Designing a minibinder for a LytR/CpsA/Psr regulator domain

The target is the LytR/CpsA/Psr regulator C-terminal domain-containing protein from Carbonactinospora thermoautotrophica.

Target sequence: MSPRNTWGRRHQVTSLVTGGLLVLAACSGGSGSGTAACPAPRPASGDELARLPRGLDLTPVGTVTAVDVPQPGYLAVTVDAKGELPRLTAALSRALERAGYTIAGTEDGGVGADVFFTRGELTAGAAKLTPSKCPGRATITVTLSGPGSSPAP

Starting binder: QEPEDEFDEDVIEELIRLVRRFLRNGDGSLDELREAFPRFRGGPGFRRVARRLVSELASAPPEDRRRVARQLLAILNLALIEAAFAMRERAAQ

Predicted starting complex, target first:
């Protein structure tokens, strides 16, 4: 039995509910037009992007569409990316390593992937990569906690 | 939705205390950590990475043990924060 990550379900459901009535209409029209109906991702604002830790450049991975701080010391980043999960997992790992994080582990469950990373004993993060409803795209959610979760020096 | 996928903050806090004791004292809490770890709950990714780190800590050469323990501590602290956040989201629904 392969249980799903409840954290990932909460994030994905929240994002999709924003357009609920429109989604119902699109669902009936479905499968044949999916790629034509997938608009380009909307980039996060400059103010949101300024919340990212110094040195963390996610542009090689995809488009950062949101950067939230749900509470002090806890950062949540959403990325919309093109590619298959193994390639995106590798690209994300490289971006994290370039930013000074150490990869603690990766998991590929076939229908999703996780990347866990740390910096020192106080900073840790997790990324969950899931296929988008749009073919060839994935949604990546990155959470990060500890002193390295803010842009402050 | 599996019960083992929901974080248990009390277990996470216990594991954090055991890892911190290991970092202070060197070795005495490794058996306690290994005995307590099967109670760890969380998403499958968290369970797998934490299991791998506990296993690595048990088998690591002495020069690596502090590094592995610090990684485990950081992951457990993240799990604790995500547990608190998940509880707030459930209360909001």
């Amino acid at each position: 039995m392969s249980p799903r990550n409840t954290w990932g379900r909460r994030h994905q459901v929240t994002s999709l509910v924003t357009g609920g009535l429109l989604v119902l209409a699109a669902c009936s029209g479905g499968s044949g037009s999916g790629t034509a109906a997938c608009p380009a991702p909307r980039p996060a604002s400059g103010d949101e992007l300024a919340r990212l830790p110094r040195g963390l450049d996610l542009t090689p991975v995809g488009t950062v569409t949101a950067v939230d701080v749900p509470q002090p010391g806890y950062l949540a980043v959403t990325v919309d990316a093109k590619g298959e999960l193994p390639r995106l997992t590798a690209a994300l790992s490289r971006a994290l390593e370039r930013a000074g994080y150490t990869i603690a582990g990766t998991e590929d469950g076939g229908v999703g992937a996780d990347v866990f990373f740390t910096r020192g004993e106080l900073t840790a993060g997790a990324a969950k990569l899931t296929p988008s409803k749009c073919p060839g795209r994935a949604t990546i959610t990155v959470t990060l906690s500890g002193p390295g979760s803010s842009p402050a020096p | 939705q599996e019960p083992e996928d929901e974080f248990d903050e009390d277990v996470i806090e216990e594991l954090i205390r055991l890892v911190r004791r290991f970092l202070r004292n060197g070795d005495g809490s490794l058996d306690e950590l290994r005995e307590a770890f099967p109670r760890f709950r969380g998403g499958p990714g968290f369970r797998r990475v934490a299991r791998r780190l506990v296993s690595e800590l048990a088998s690591a050469p002495p020069e690596d043990r502090r590094r592995v323990a610090r990684q485990l501590l950081a992951i457990l602290n993240l799990a604790l924060i995500e547990a608190a956040f998940a509880m707030r989201e459930r209360a909001a629904q």

All structures and binding effects described here come from computational prediction rather than measurement.

Trial 1. What do P44→I, E82→Y and R88→K do to the starting binder? Prediction: the variant comes out far behind. On binder helix 4, E82 hydrogen-bonds to target T143, whereas tyrosine only grazes T143 and A126. The binder moves, and its Q71 loses a hydrogen bond to target T118. Positions 44 and 88 contribute little before or after, making E82→Y the likeliest culprit, though it is not tested alone.

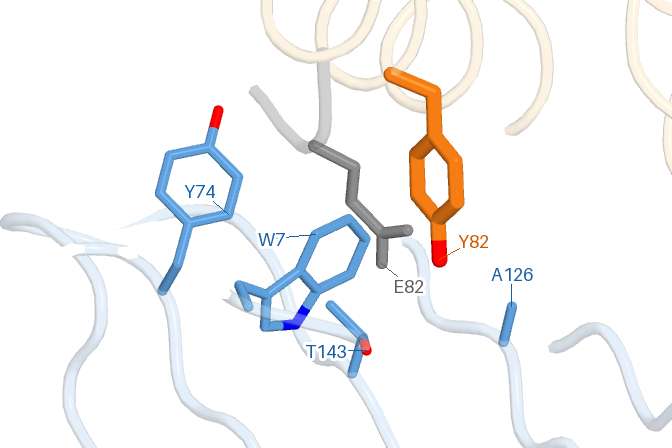
E82→Y near target W7, Y74, A126 and T143, with the old side chain gray, the new one orange and target residues blue. Here and below, any dashes link polar atoms that lie close in one sampled model; only those that persist from model to model count as bonds in the text.

Trial 2. How does the starting binder respond to Q1→R and F46→Q? Prediction: it binds much more weakly. Residue 1 stays clear of the target. On helix 3, F46 rests against target F116, and glutamine keeps that contact but is probably a poor, polar substitute for an aromatic ring. The binder repositions, gaining a salt bridge from its R52 to target E107 but again losing the hydrogen bond to T118.

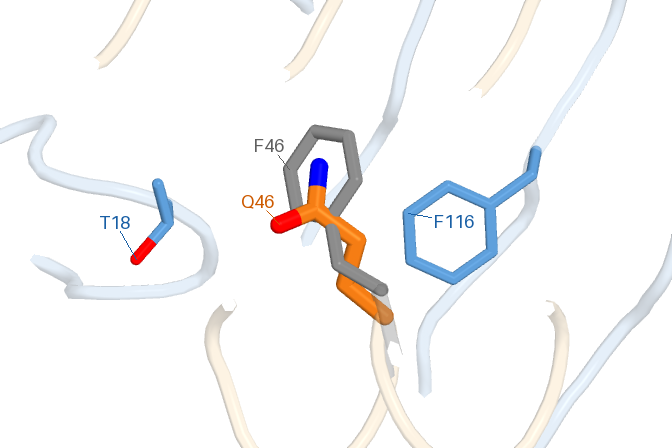
F46→Q with target T18 and F116.

Trial 3. What about Q1→E, R48→H and I75→Y? Prediction: the combination is severely damaging. No reliable complex emerges, so only the original contacts offer clues. Binder R48 forms a salt bridge with target E107, which a shorter, mostly neutral histidine is unlikely to maintain. Binder I75 lies against target F116 and T118, where tyrosine may be too bulky. Either change could be responsible.

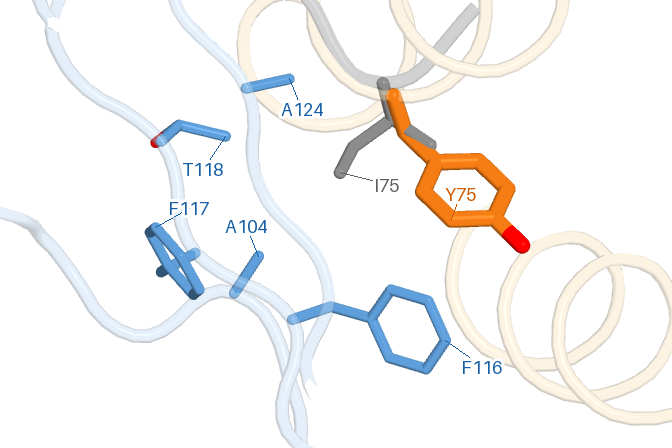
I75→Y with target A104, F116, F117, T118 and A124.

Trial 4. How do A74→L and F85→A fare on helix 4? Prediction: the pair comes out behind the starting design. Leucine trades alanine's contact with target E121 for L122, T123 and A124, while trimming F85 removes the binder's ring from target P70 and Y74. The binder settles differently and loses its hydrogen bond to T118. The missing ring, a leucine that displaces the helix, or both could explain the result.

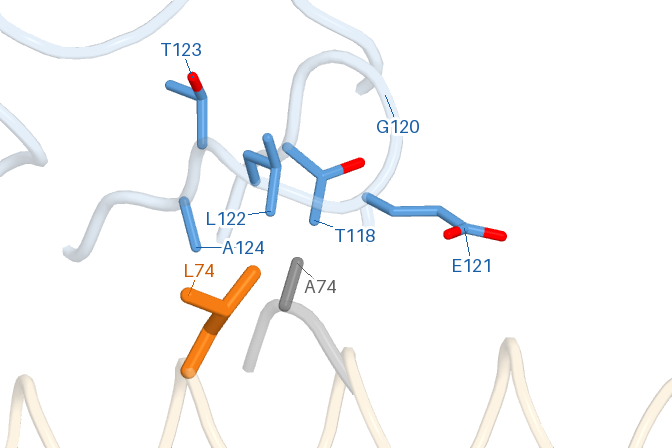
A74→L with target T118, G120, E121, L122, T123 and A124.

Trial 5. What happens with F85→H and E89→Q? Prediction: both are tolerated, with essentially no change. Histidine preserves the contacts with target P70 and Y74, suggesting that a flat ring suits this spot even when it is polar. Binder residue 89 lets go of target R10 at no apparent net cost. The starting design remains the current lead.

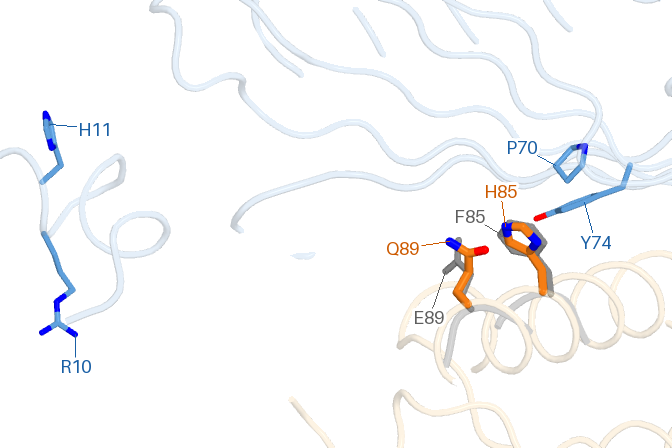
F85→H and E89→Q with target R10, H11, P70 and Y74.

Trial 6. What follows from G43→E and G45→A, where a binder loop enters helix 3? Prediction: the variant binds more tightly, and it becomes the current lead. Alanine turns glycine's glancing approach into packing against target D114 and F116, and may also steady the helix. E43 only brushes target P3, T6 and W7. Elsewhere, binder L73 reaches target E121, while binder R70 loses its salt bridge there. Alanine offers the clearer explanation, but the mutations are not separated.

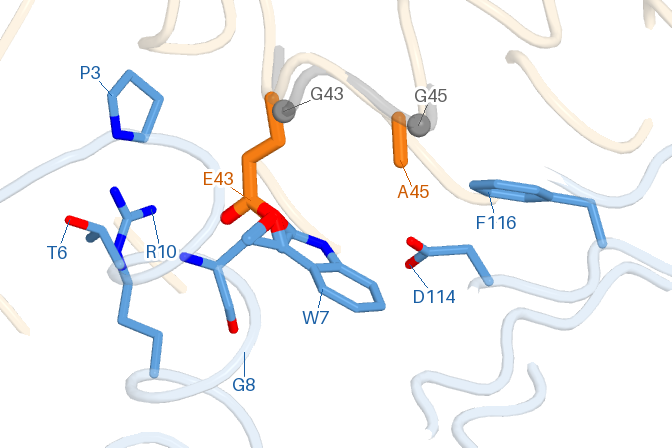
G45→A and G43→E with target P3, T6, W7, G8, R10, D114 and F116.

Trial 7. How does the current lead handle E43→R and R70→H? Prediction: it falls far behind. Binder R43 forms a salt bridge with target D114 but also approaches the positive K128. Binder H70 keeps the contact with target E121 and adds a hydrogen bond. The binder moves, however, pulling its L73 and A74 off E121, and A74 off T118. The new polar bonds apparently cannot offset the lost packing and charge repulsion.

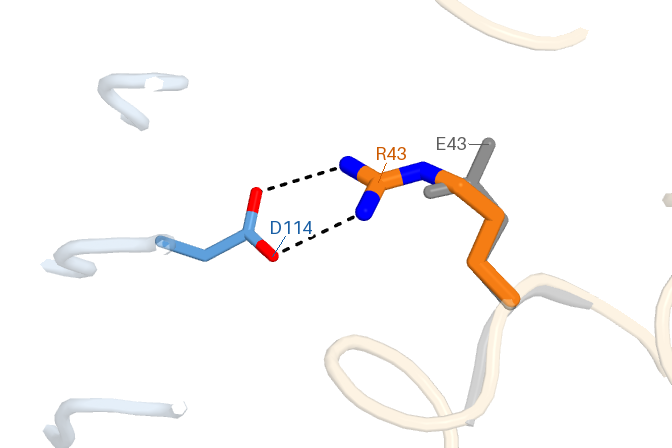
E43→R with target D114, the old binder superimposed on the new pose.

Trial 8. What if E43→R comes with R88→A and E89→I? Prediction: binding is weaker than for the current lead. This time R43 merely skims target D114 and A126. Alanine gives up R88's faint contact with target Q71, and residue 89 stays unengaged. As the binder resettles, its E82 loses hydrogen bonds to target Y74 and T143. Both R43 variants reposition the binder, which casts suspicion on that arginine without isolating it.

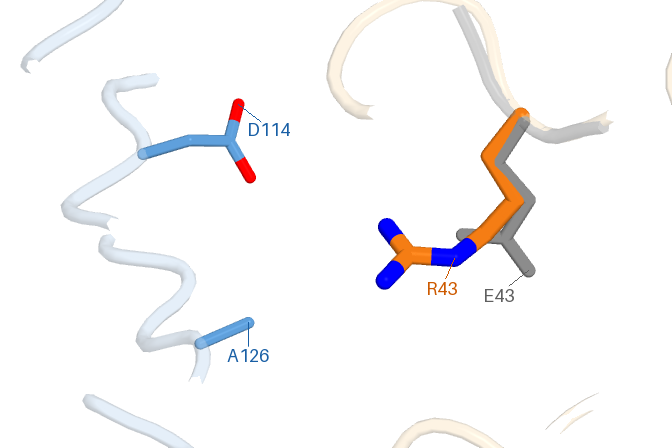
E43→R with target D114 and A126, the old binder overlaid on the new pose.

Trial 9. What is the effect of A45→S and L53→V on helix 3? Prediction: they are highly damaging. The variant has no dependable docked arrangement. Serine adds a hydroxyl where binder A45 meets target D114 and F116, while L53 had only a marginal contact with target A104. Both replacements favor helices less than the originals, so the trouble could lie in the binder's own structure.

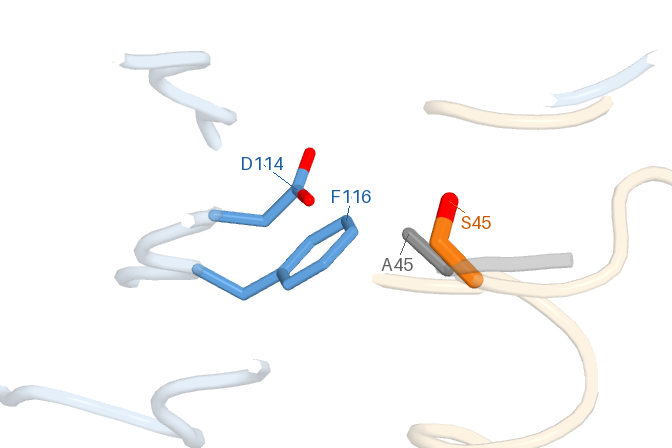
A45→S with target D114 and F116, the variant placed on the earlier design's pose.

Trial 10. How do I75→T and E82→N compare with the current lead? Prediction: they come out far behind. The complex cannot be modelled with confidence. Threonine offers less hydrophobic surface than binder I75 presents to target F116 and T118. Asparagine is shorter than E82 and uncharged, so it may miss the hydrogen bonds to target Y74 and T143.

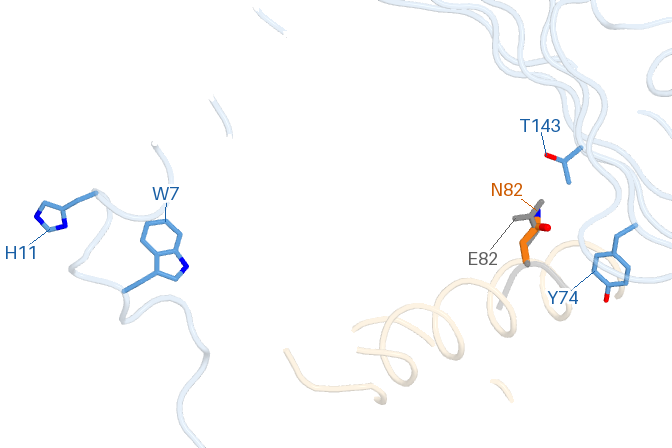
E82→N with target W7, H11, Y74 and T143.

Trial 11. What do L23→G and I75→K bring? Prediction: much weaker binding. Here too, the binder finds no convincing placement. Lysine would put a charge against target F116 and T118, where isoleucine supplies nonpolar packing. Binder L23 hardly reaches target E121, but glycine in helix 1 could loosen the fold, so position 75 cannot take all the blame.

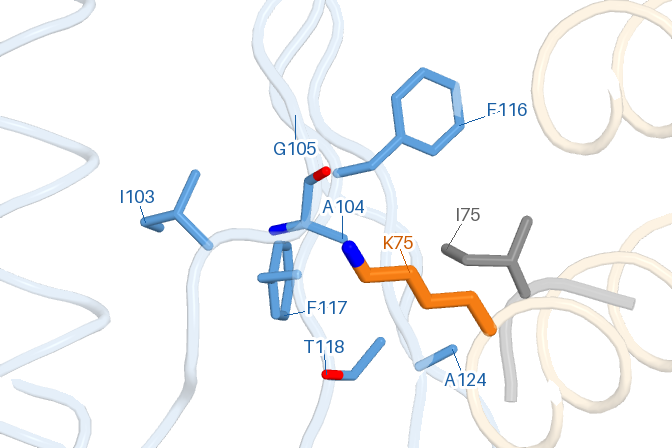
I75→K with target I103, A104, G105, F116, F117, T118 and A124, the variant set onto the earlier design's pose.

Trial 12. Where do L73→K and F85→L leave helix 4? Prediction: the variant lands far behind. Its position on the target is too uncertain to read new contacts. Binder L73 leans on target E121, and the prospect of pairing opposite charges there does not rescue the design. Leucine at 85 lacks the flat ring that F85 presents to target P70, Q71 and Y74, another possible cause.

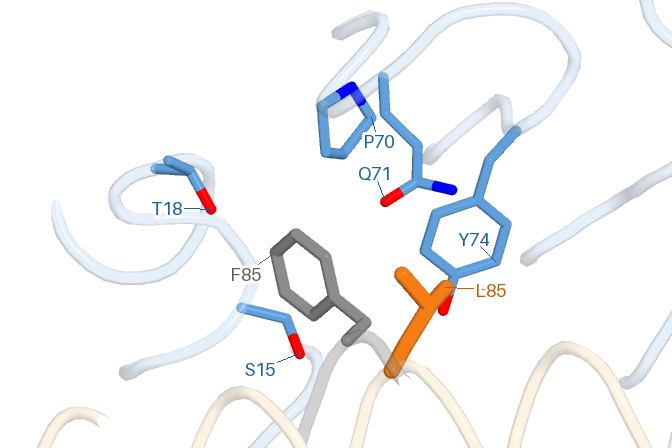
F85→L with target S15, T18, P70, Q71 and Y74, the variant mapped onto the earlier design's pose.

Trial 13. What comes of F46→W and E82→I? Prediction: the pair is strongly damaging. Tryptophan still meets target F116, but isoleucine cannot make E82's hydrogen bonds to target Y74 and T143. The binder shifts, gaining helix 3 contacts around target G105 and E107 while its L73 and A74 leave E121. The larger ring, the lost hydrogen bonds or both may be at fault.

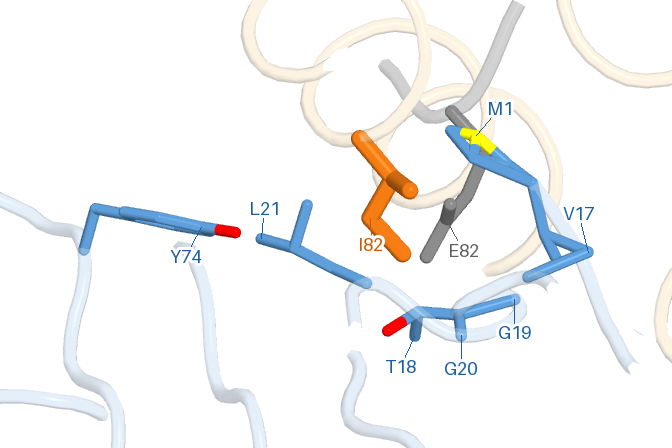
E82→I with target M1, V17, T18, G19, G20, L21 and Y74.

Trial 14. What is the result of N77→R and I81→K on helix 4? Prediction: they are advantageous, and both join the current lead. Binder N77 scarcely reaches target E121, but the longer arginine hydrogen-bonds to its backbone. Lysine retains I81's contact with target Y74, probably through the hydrocarbon part of its side chain. Binder F46 also picks up target A126. The new hydrogen bond is a plausible source of the gain, though both mutations may contribute.

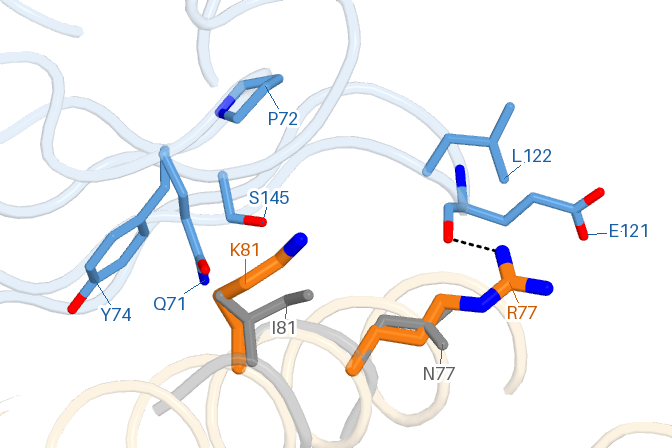
I81→K and N77→R with target Q71, P72, Y74, E121, L122 and S145.

Trial 15. How do D5→N and V49→Y affect the current lead? Prediction: it binds more weakly. Binder residue 5 has no lasting contact either way. On helix 3, tyrosine keeps V49's contact with target F116 and adds A104, but the binder moves. Its E43 gains a salt bridge to target K128, while its L73 and A74 lose E121. The bulky ring may win local contacts at the expense of helix 4's fit.

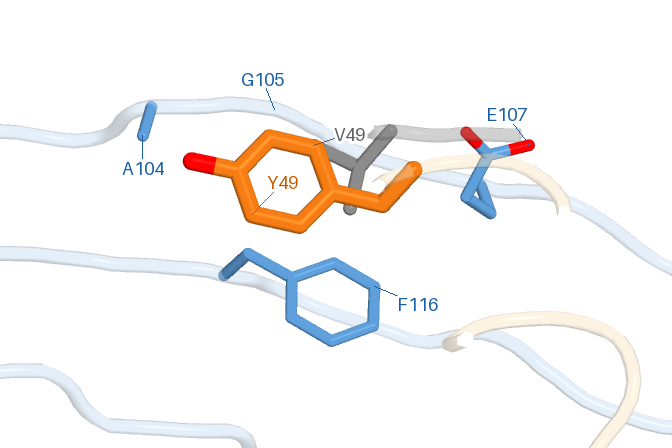
V49→Y with target A104, G105, E107 and F116.

Trial 16. What changes with G42→A, L78→F and E89→Q? Prediction: this variant comes out ahead, and becomes the current lead. On helix 4, phenylalanine keeps leucine's contacts with target A124, G125 and A126 and extends to T143 and L144. The small residues of that strand probably leave room for a ring. Helix 3 gains contacts with target G105 and E107, while binder A45 leaves F116 and F46 leaves A126. Positions 42 and 89 stay off the target, so F78 is the likeliest contributor, although A42 could stiffen its loop.

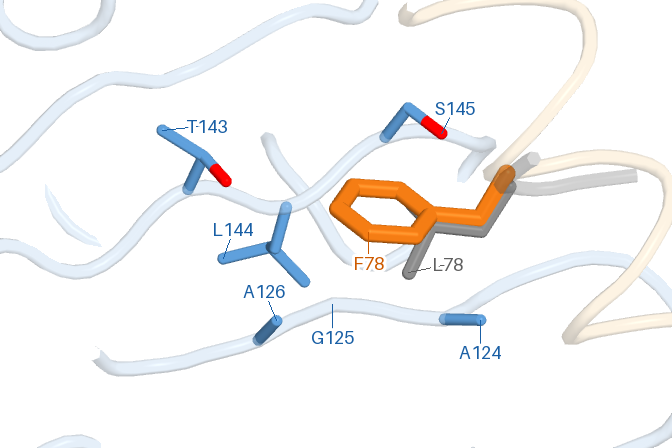
L78→F with target A124, G125, A126, T143, L144 and S145.

Trial 17. What do E56→R and R70→E do? Prediction: they are tolerated, leaving binding about the same. Binder R56 only just reaches target A104. In the current lead, binder R70 again forms a salt bridge with target E121, and glutamate replaces that with neighboring negative charges. The binder adjusts, and its R77 takes up a salt bridge to E121, which may compensate. Neither mutation is carried forward.

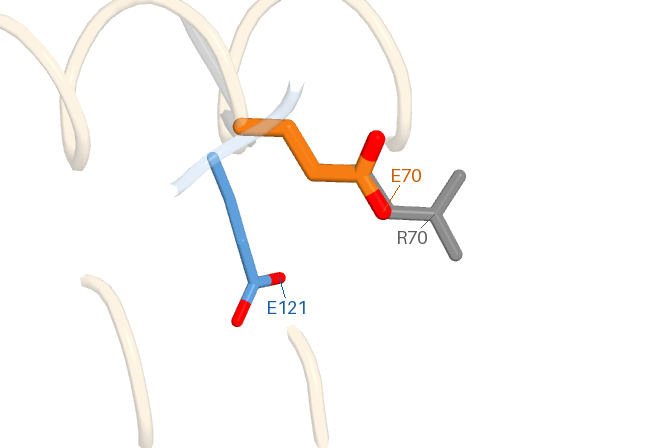
R70→E with target E121.

The best design overall comes from trial 16 and carries G42→A, G43→E, G45→A, N77→R, L78→F, I81→K and E89→Q. It is predicted to bind much more tightly than the starting binder, with a confidently modelled interface.

Final binder: QEPEDEFDEDVIEELIRLVRRFLRNGDGSLDELREAFPRFRAEPAFRRVARRLVSELASAPPEDRRRVARQLLAILRFALKEAAFAMRQRAAQ

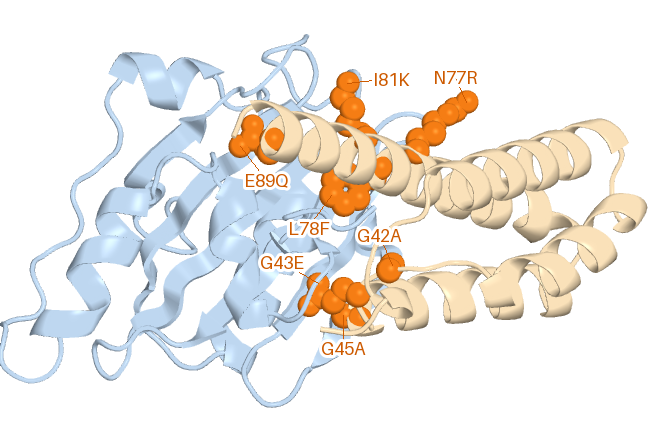
The final complex, with the target pale blue, the binder pale orange and side chains that differ from the start as orange spheres.

What does this target want from a binder? The predictions favor helices 3 and 4 lying across its strands, with side chains matched to the available space. Because mutations were tested in groups, each individual preference is an inference.

Around target F116, they favor a small alanine at binder position 45, phenylalanine at 46, and compact hydrophobic residues at 49 and 75. Binder F78 covers the roomier patch from target A124 to A126 and reaches T143 and L144. A flat ring at 85, phenylalanine or histidine, suits target P70 and Y74, with binder K81 also resting against Y74.

Polar contacts surround this packing. Binder R48 and R52 pair with target E107, binder Q71 hydrogen-bonds to T118, and binder E82 hydrogen-bonds to Y74. At target E121, the predictions favor L73 and A74 for packing and a long arginine at 77, while the charge at 70 appears negotiable.

Changes to avoid, on this evidence, include arginine at binder position 43, extra bulk at 46, 49 or 74, replacing I75 or E82, and removing the ring at 85. A new contact is often predicted to be a poor bargain when helix 4 loses its hold on target T118 or E121.